# Designing a nanobody against an ABM domain-containing protein

Target, an ABM domain-containing protein: MAYSLVVRFTARDAAAAAAFDHLAAETLEGIKASEPGTLVYVSHTPVDEPTVRVFYELYEDREAFLQHEEQPHVKRFLTERGQHLIQTEVTFLDEVVGKRPSSARER

Starting nanobody: EVQLVESGGGLVKPGGSLRLSCAASGFTFSKHAMFWFRQAPGKEREFVSAISKNGITLYADSVKGRFTISRDNAKNSLYLQMNSLRAEDTAVYYCVTIDGGYLSPNVYWGQGTLVTVSS

The two are predicted to dock like this:
Amino acid sequence: MAYSLVVRFTARDAAAAAAFDHLAAETLEGIKASEPGTLVYVSHTPVDEPTVRVFYELYEDREAFLQHEEQPHVKRFLTERGQHLIQTEVTFLDEVVGKRPSSARER
Amino acid sequence: EVQLVESGGGLVKPGGSLRLSCAASGFTFSKHAMFWFRQAPGKEREFVSAISKNGITLYADSVKGRFTISRDNAKNSLYLQMNSLRAEDTAVYYCVTIDGGYLSPNVYWGQGTLVTVSS
Repeated sequence: MAYSLVVRFTARDAAAAAAFDHLAAETLEGIKASEPGTLVYVSHTPVDEPTVRVFYELYEDREAFLQHEEQPHVKRFLTERGQHLIQTEVTFLDEVVGKRPSSARER
Repeated sequence: EVQLVESGGGLVKPGGSLRLSCAASGFTFSKHAMFWFRQAPGKEREFVSAISKNGITLYADSVKGRFTISRDNAKNSLYLQMNSLRAEDTAVYYCVTIDGGYLSPNVYWGQGTLVTVSS
């Protein structure tokens, strides 16, 4: 069963938001290289909220999410992100209906 | 109480080597990712290296090929082998671990050990 969440990050100011984006980009390199079970990992800026980032994350299943949390690039992200942020809000999601990516091998 | 105590810092010539150690207590060391961070005078703390509970390593680009992180779970110890040291490696080096997940990560820092690379 797919596992998904949304995370809203509020950075202190524009400079902190840029530093946060750089850290997230380095983390994403590790995700792309080592996490086939991470199906979607995308940072968004809500329209007209330049110091906010909304991440949508979709994992193949709960085990894939647990594997993601254990990666050194993710642990580094968790260790460093707080210096840039004034608020973090996590919402875990249950799928009701949708069209979403699946593993290429399952097609 | 989580305790992280670094040692092995000192004065070394450019091109030299040092090995840092971190003695950990107050948590189940074998179940935690471990980190080295450093802070040069007047600069922000920066990531140096990480090792996962399963031994998967990560390095900052500036230290790749020169530094090696390792852990000994039987001794509750983290290590950093630093080779080919440069003046820009001069910093206080910190042993770091993290507890908790996405909701509320808690980050624990040691007191640091000073490494000075100087002629």

The site combines a helical stretch of the target, roughly His68 to Arg81, with strand residues including Leu5, Val7, Glu57 and Val90. The nanobody's CDR1, CDR2 and framework meet the helical part, while CDR3 also reaches the strands. Numbering is sequential along each chain, not by an antibody scheme.

All structures and outcomes here come from computation, not measurement. Each design edits the baseline, the best nanobody so far, which changes only when outperformed.

## The loops around the site

Problem: Binder Phe35 lies against target Lys75 and Arg76, Val96 grazes target Thr79, and Gly101 skims target Glu69 and Leu78. What does Phe35→Trp/Val96→Tyr/Gly101→Asn do?

Solution: Predicted affinity decreases sharply, and no reliable complex emerges. All three residues grow, so crowding is plausible, but none can be singled out.

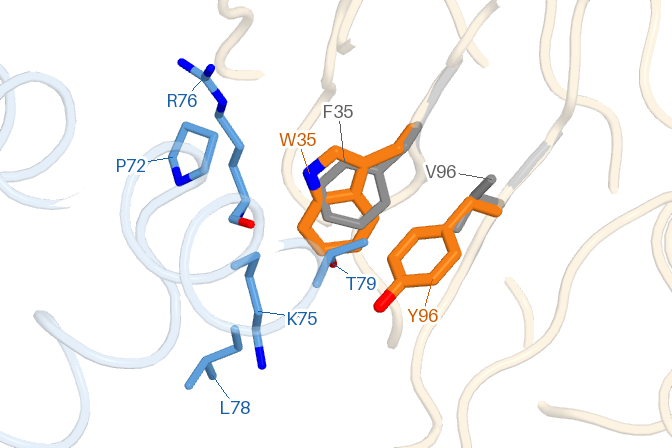
Phe35→Trp/Val96→Tyr overlaid on the baseline pose, with old side chains gray, new ones orange, and target residues, including Lys75, Arg76 and Thr79, blue. The close-ups each come from a single predicted structure, whose polar contacts are dashed; the text follows the consensus of the predictions, so the two can differ.

Problem: Binder Lys53 forms a salt bridge with target Glu70, Ser52 brushes target Glu70 and Pro72, and Gly101 borders target Glu69 and Leu78. How does Ser52→His/Lys53→Arg/Gly101→Ala fare?

Solution: It is a far poorer predicted binder, with an uncertain placement. Arginine keeps the charge, so added bulk somewhere is a likelier cause.

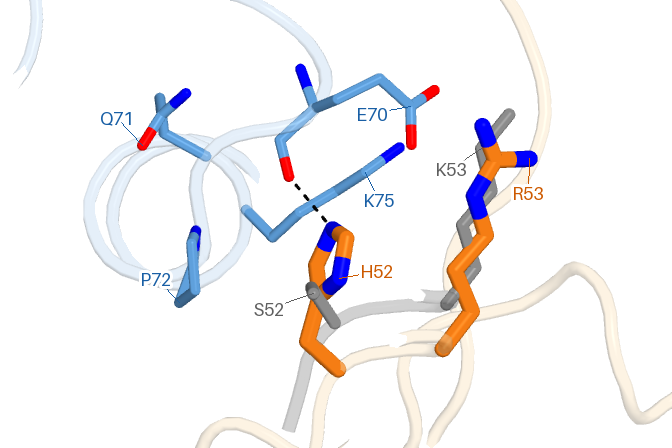
Ser52→His/Lys53→Arg near target Glu70, Gln71 and Pro72.

Problem: Binder Leu103, in CDR3, rests on target Val90. What follows from Leu103→Tyr?

Solution: Predicted affinity holds about level. Tyrosine also reaches target Phe92, but that extra contact brings no clear benefit.

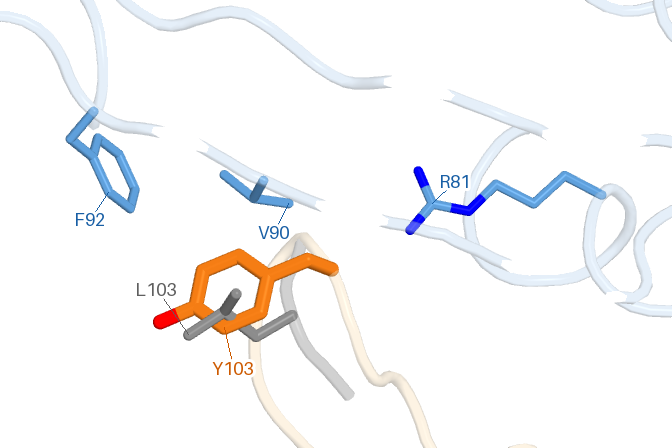
Leu103→Tyr beside target Val90 and Phe92.

Problem: Binder Ala50, in CDR2, just reaches target Pro72. What about Ala50→Lys?

Solution: The edit is predicted to impair binding severely, leaving no dependable pose. A long cationic chain may sit badly near target Lys75 and Arg76.

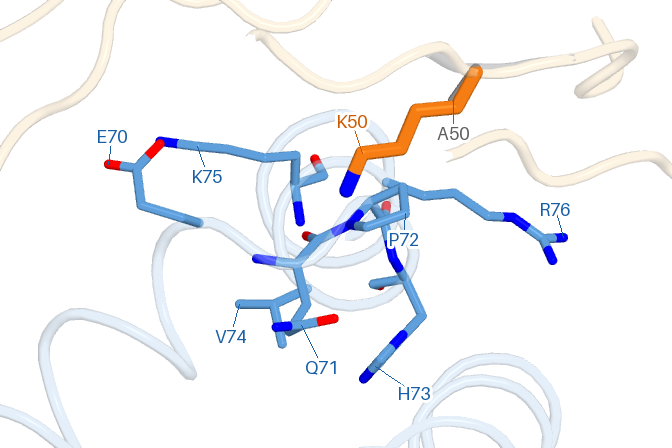
Ala50→Lys overlaid on the baseline pose near target Pro72, Lys75 and Arg76.

Problem: Binder Ile56 and Ile98 touch target Pro72 and Leu78, respectively. Binder Tyr102 nestles among target Leu5, Val7, Glu69 and Leu78 and hydrogen-bonds to Glu57 and His68. How does Ile56→Phe/Ile98→Met/Tyr102→Leu compare?

Solution: It is expected to hurt greatly, and the binder cannot be placed confidently. Losing tyrosine's ring and hydroxyl is a reasonable suspect, though the other edits may contribute.

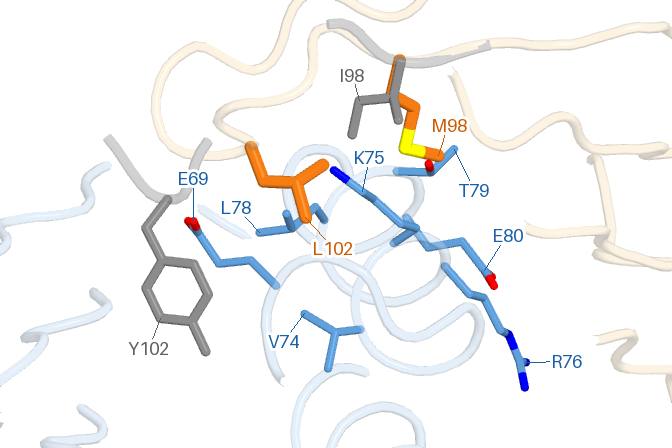
Ile98→Met/Tyr102→Leu overlaid on the baseline pose near target Glu69, Leu78 and Thr79.

Problem: Binder Ala33, in CDR1, sits against target Lys75, and Leu103 against target Val90. What happens with Ala33→Asn/Leu103→Tyr?

Solution: Predicted affinity decreases steeply, with no trustworthy pose. Since Tyr103 alone is neutral, suspicion falls on Asn33 or the pairing.

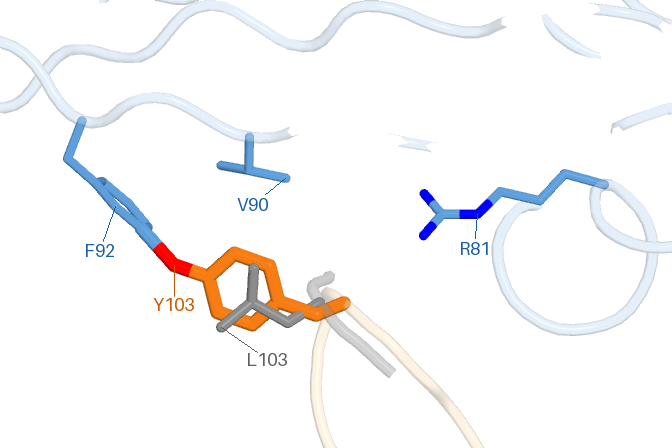
Leu103→Tyr with target Arg81, Val90 and Phe92.

## Around target Lys75 and Pro72

Problem: Binder Ala33 offers target Lys75 a methyl group. What does Ala33→Asp change?

Solution: The edit is predicted to be harmful. Asp33 forms a salt bridge with Lys75, as does binder Glu44 with target Arg12, but binder Tyr102 loses its contact with target Val7 and its hydrogen bond to His68. The new ion pairs may not repay that disturbance and the cost of shielding a polar group from water.

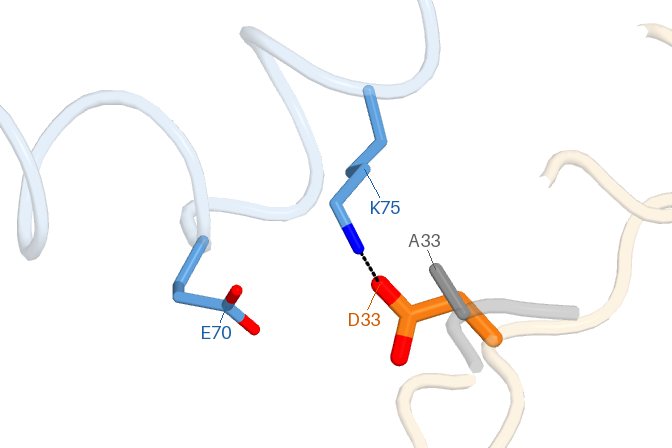
Ala33→Asp near target Glu70 and Lys75.

Problem: Binder Ile56, in CDR2, leans on target Pro72. Does Ile56→Gly matter?

Solution: It is predicted to be harmless, though no improvement. Glycine scarcely meets Pro72, suggesting that this packing is dispensable.

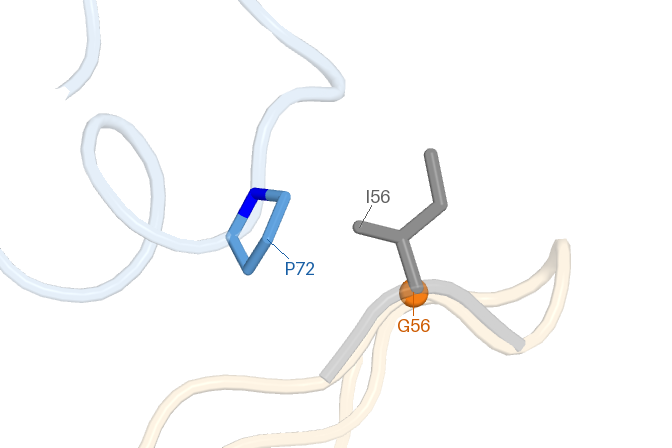
Ile56→Gly beside target Pro72.

## CDR3 and the target strands

Problem: Binder Phe35 contacts target Lys75 and Arg76, while Tyr102 bridges the target's strands and helical stretch. How does Phe35→His/Tyr102→His perform?

Solution: This is a poorer predicted binder. His35 makes only glancing contacts. His102 meets target Phe65 and hydrogen-bonds to Glu69, but gives up Leu5, Val7, Glu57 and His68. The shorter ring probably cannot span the site, although this edit is not isolated.

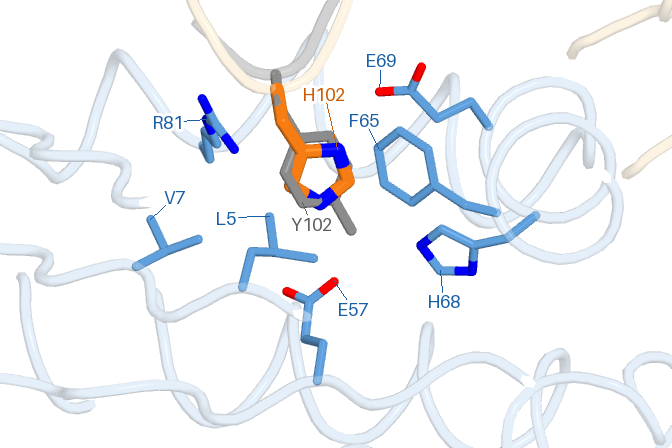
Tyr102→His among target Leu5, Val7, Glu57, Phe65, His68 and Glu69.

Problem: Binder Ala50 grazes target Pro72, and Leu103 contacts target Val90. What comes of Ala50→Ile/Leu103→Trp?

Solution: Predicted affinity increases, and this becomes the baseline. Ile50 presses against target Pro72 and Lys75, and Trp103 covers target Val90 and Phe92, although binder Tyr102 loses target Val7. Added nonpolar packing at either position could explain the gain.

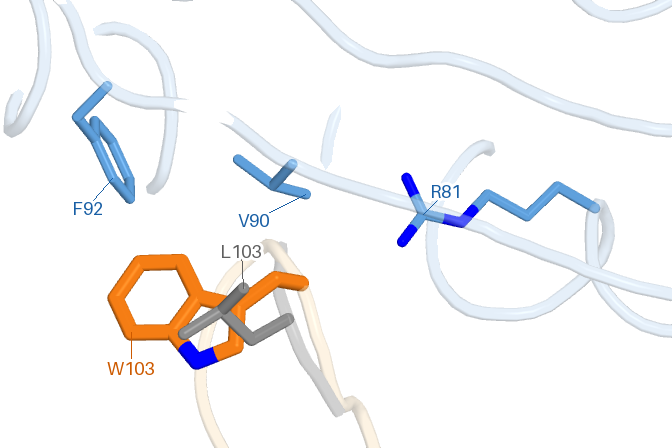
Leu103→Trp beside target Val90 and Phe92.

Problem: Binder Trp103 now spans target Val90 and Phe92. Where does Trp103→Val lead?

Solution: It is predicted to improve binding, so Val103 joins Ile50 in the baseline. Valine keeps both contacts, while binder Tyr102 regains target Val7 and adds a backbone hydrogen bond to Glu69. A compact neighbor may let the tyrosine settle better.

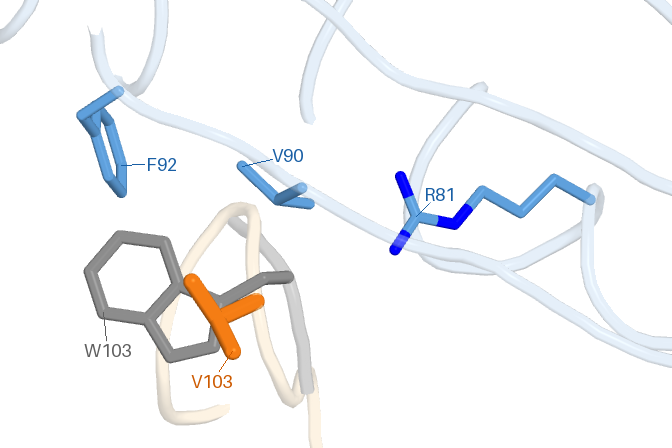
Trp103→Val beside target Val90 and Phe92.

## Across the helical face

Problem: Binder His32 has no lasting target contact, Ile50 touches target Pro72 and Lys75, and Ile56 also touches Pro72. What does His32→Arg/Ile50→Ala/Ile56→Gly do?

Solution: The combination is expected to hurt. Neither Arg32 nor Ala50 holds a contact, and Gly56 only skims Pro72. Because Gly56 is neutral on the starting nanobody, losing Ile50 is a likely cause, though Arg32 cannot be excluded.

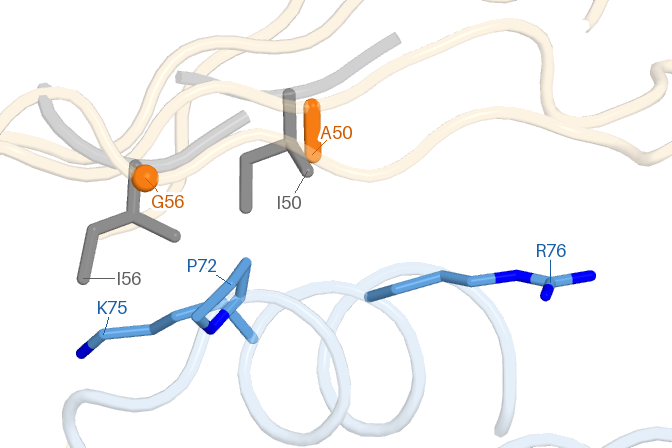
Ile50→Ala/Ile56→Gly near target Pro72, Lys75 and Arg76.

Problem: Binder Phe35 now contacts target Lys75, Arg76 and Thr79, Ile50 meets target Pro72 and Lys75, and Pro105 brushes target Leu78 and Arg81. How does Phe35→Ser/Ile50→Met/Pro105→Leu fare?

Solution: Predicted binding is about unchanged. Ser35 loses touch with the target, and binder Tyr102 loses target Leu78 and a backbone hydrogen bond to Arg81. Meanwhile, Met50 adds target Arg76 and Leu105 settles against Leu78, so gains may offset losses.

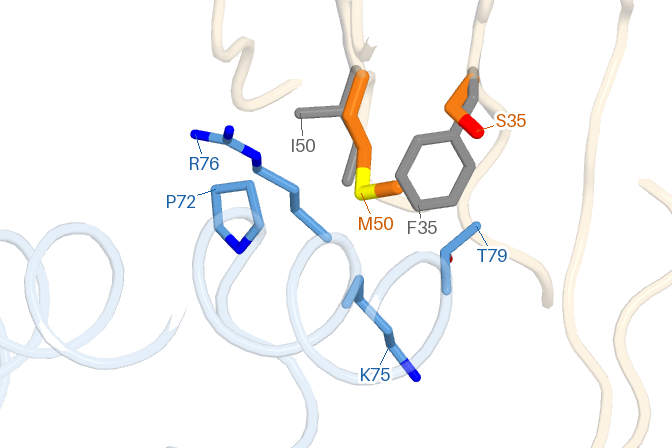
Phe35→Ser/Ile50→Met near target Pro72, Lys75, Arg76 and Thr79.

Problem: Binder Lys53, in CDR2, pairs with target Glu70. What is the effect of Lys53→Asn?

Solution: Predicted affinity decreases. Shorter and uncharged, asparagine keeps no stable contact, which suggests that the salt bridge matters.

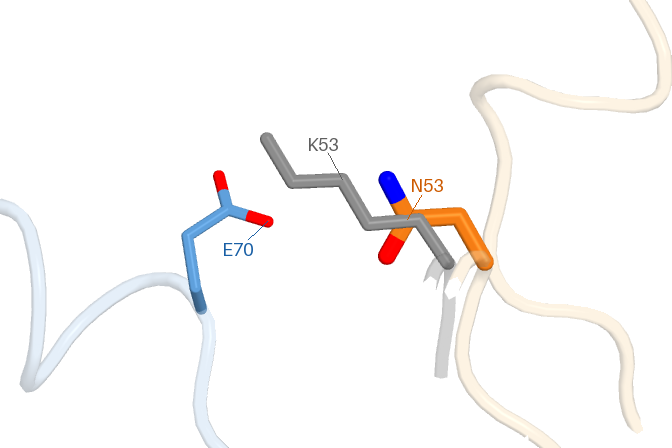
Lys53→Asn beside target Glu70.

Problem: Binder Phe35 lays its ring against target Lys75, Arg76 and Thr79. What about Phe35→Glu?

Solution: The edit is predicted to be neutral and is not kept. Glutamate contacts and hydrogen-bonds to Thr79, perhaps compensating for lost packing, but forms no salt bridge with either basic residue.

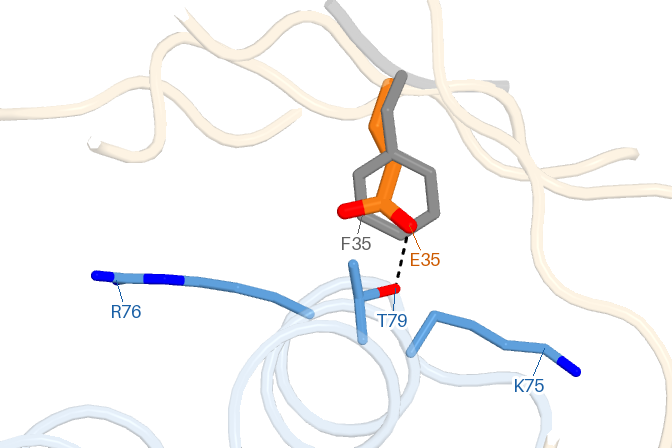
Phe35→Glu near target Lys75, Arg76 and Thr79.

Problem: Binder Ile56 touches target Pro72, Thr57 has no consistent partner, and Pro105 skims target Leu78 and Arg81. How does Ile56→Gly/Thr57→Ile/Pro105→Asn compare?

Solution: It is a better predicted binder and becomes the baseline. Gly56 and Ile57 graze Pro72, and Asn105 keeps proline's light contacts. Binder Lys53 regains packing against target Glu70, while binder Leu58 loses Pro72. These shifts do not clearly explain the gain.

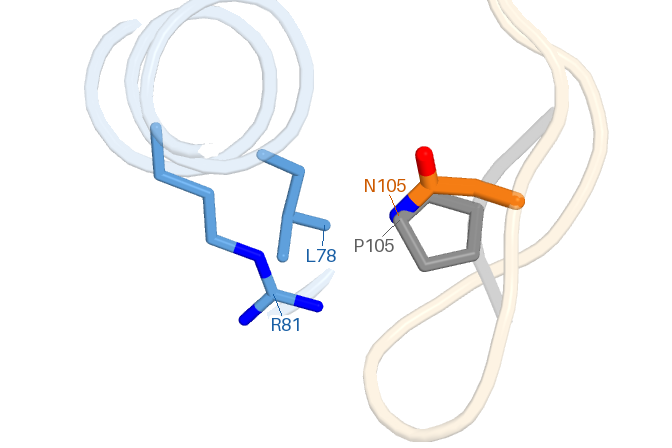
Pro105→Asn near target Leu78 and Arg81.

## The whole interface

The best design carries Ala50→Ile/Ile56→Gly/Thr57→Ile/Leu103→Val/Pro105→Asn. It is a far better predicted binder than the start, with a confidently modelled interface.

Final nanobody: EVQLVESGGGLVKPGGSLRLSCAASGFTFSKHAMFWFRQAPGKEREFVSIISKNGGILYADSVKGRFTISRDNAKNSLYLQMNSLRAEDTAVYYCVTIDGGYVSNNVYWGQGTLVTVSS

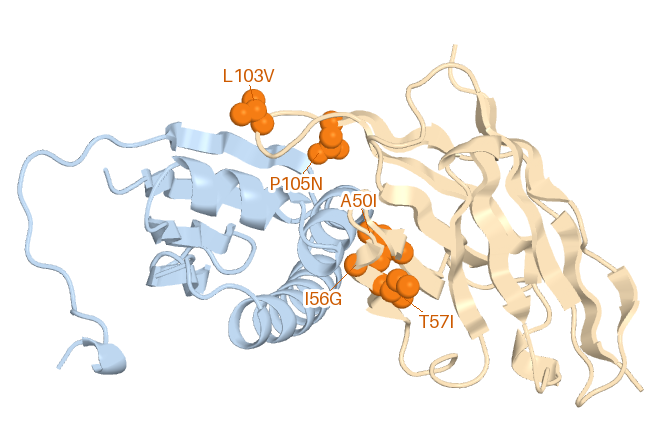
The final complex, with the target pale blue, the binder pale orange, and side chains that differ from the start as orange spheres.

The predictions favor a binder with tyrosine at 102, packing against target Leu5 and Val7 and hydrogen-bonding to Glu57 and His68. Beside it, valine at 103 suits target Val90 and Phe92 better than tryptophan does. Along the helical face, they favor a nonpolar side chain such as isoleucine at 50 against target Pro72 and Lys75, lysine at 53 opposite target Glu70, and a small alanine at 33.

Binder position 35 tolerates glutamate, and 56 needs no side chain. Ile57 and Asn105 have support only as a group with Gly56. The predictions discourage lysine at 50, aspartate at 33 and asparagine at 53. Less certainly, since those edits come in combinations, they also discourage replacing Tyr102 or enlarging several interface residues at once.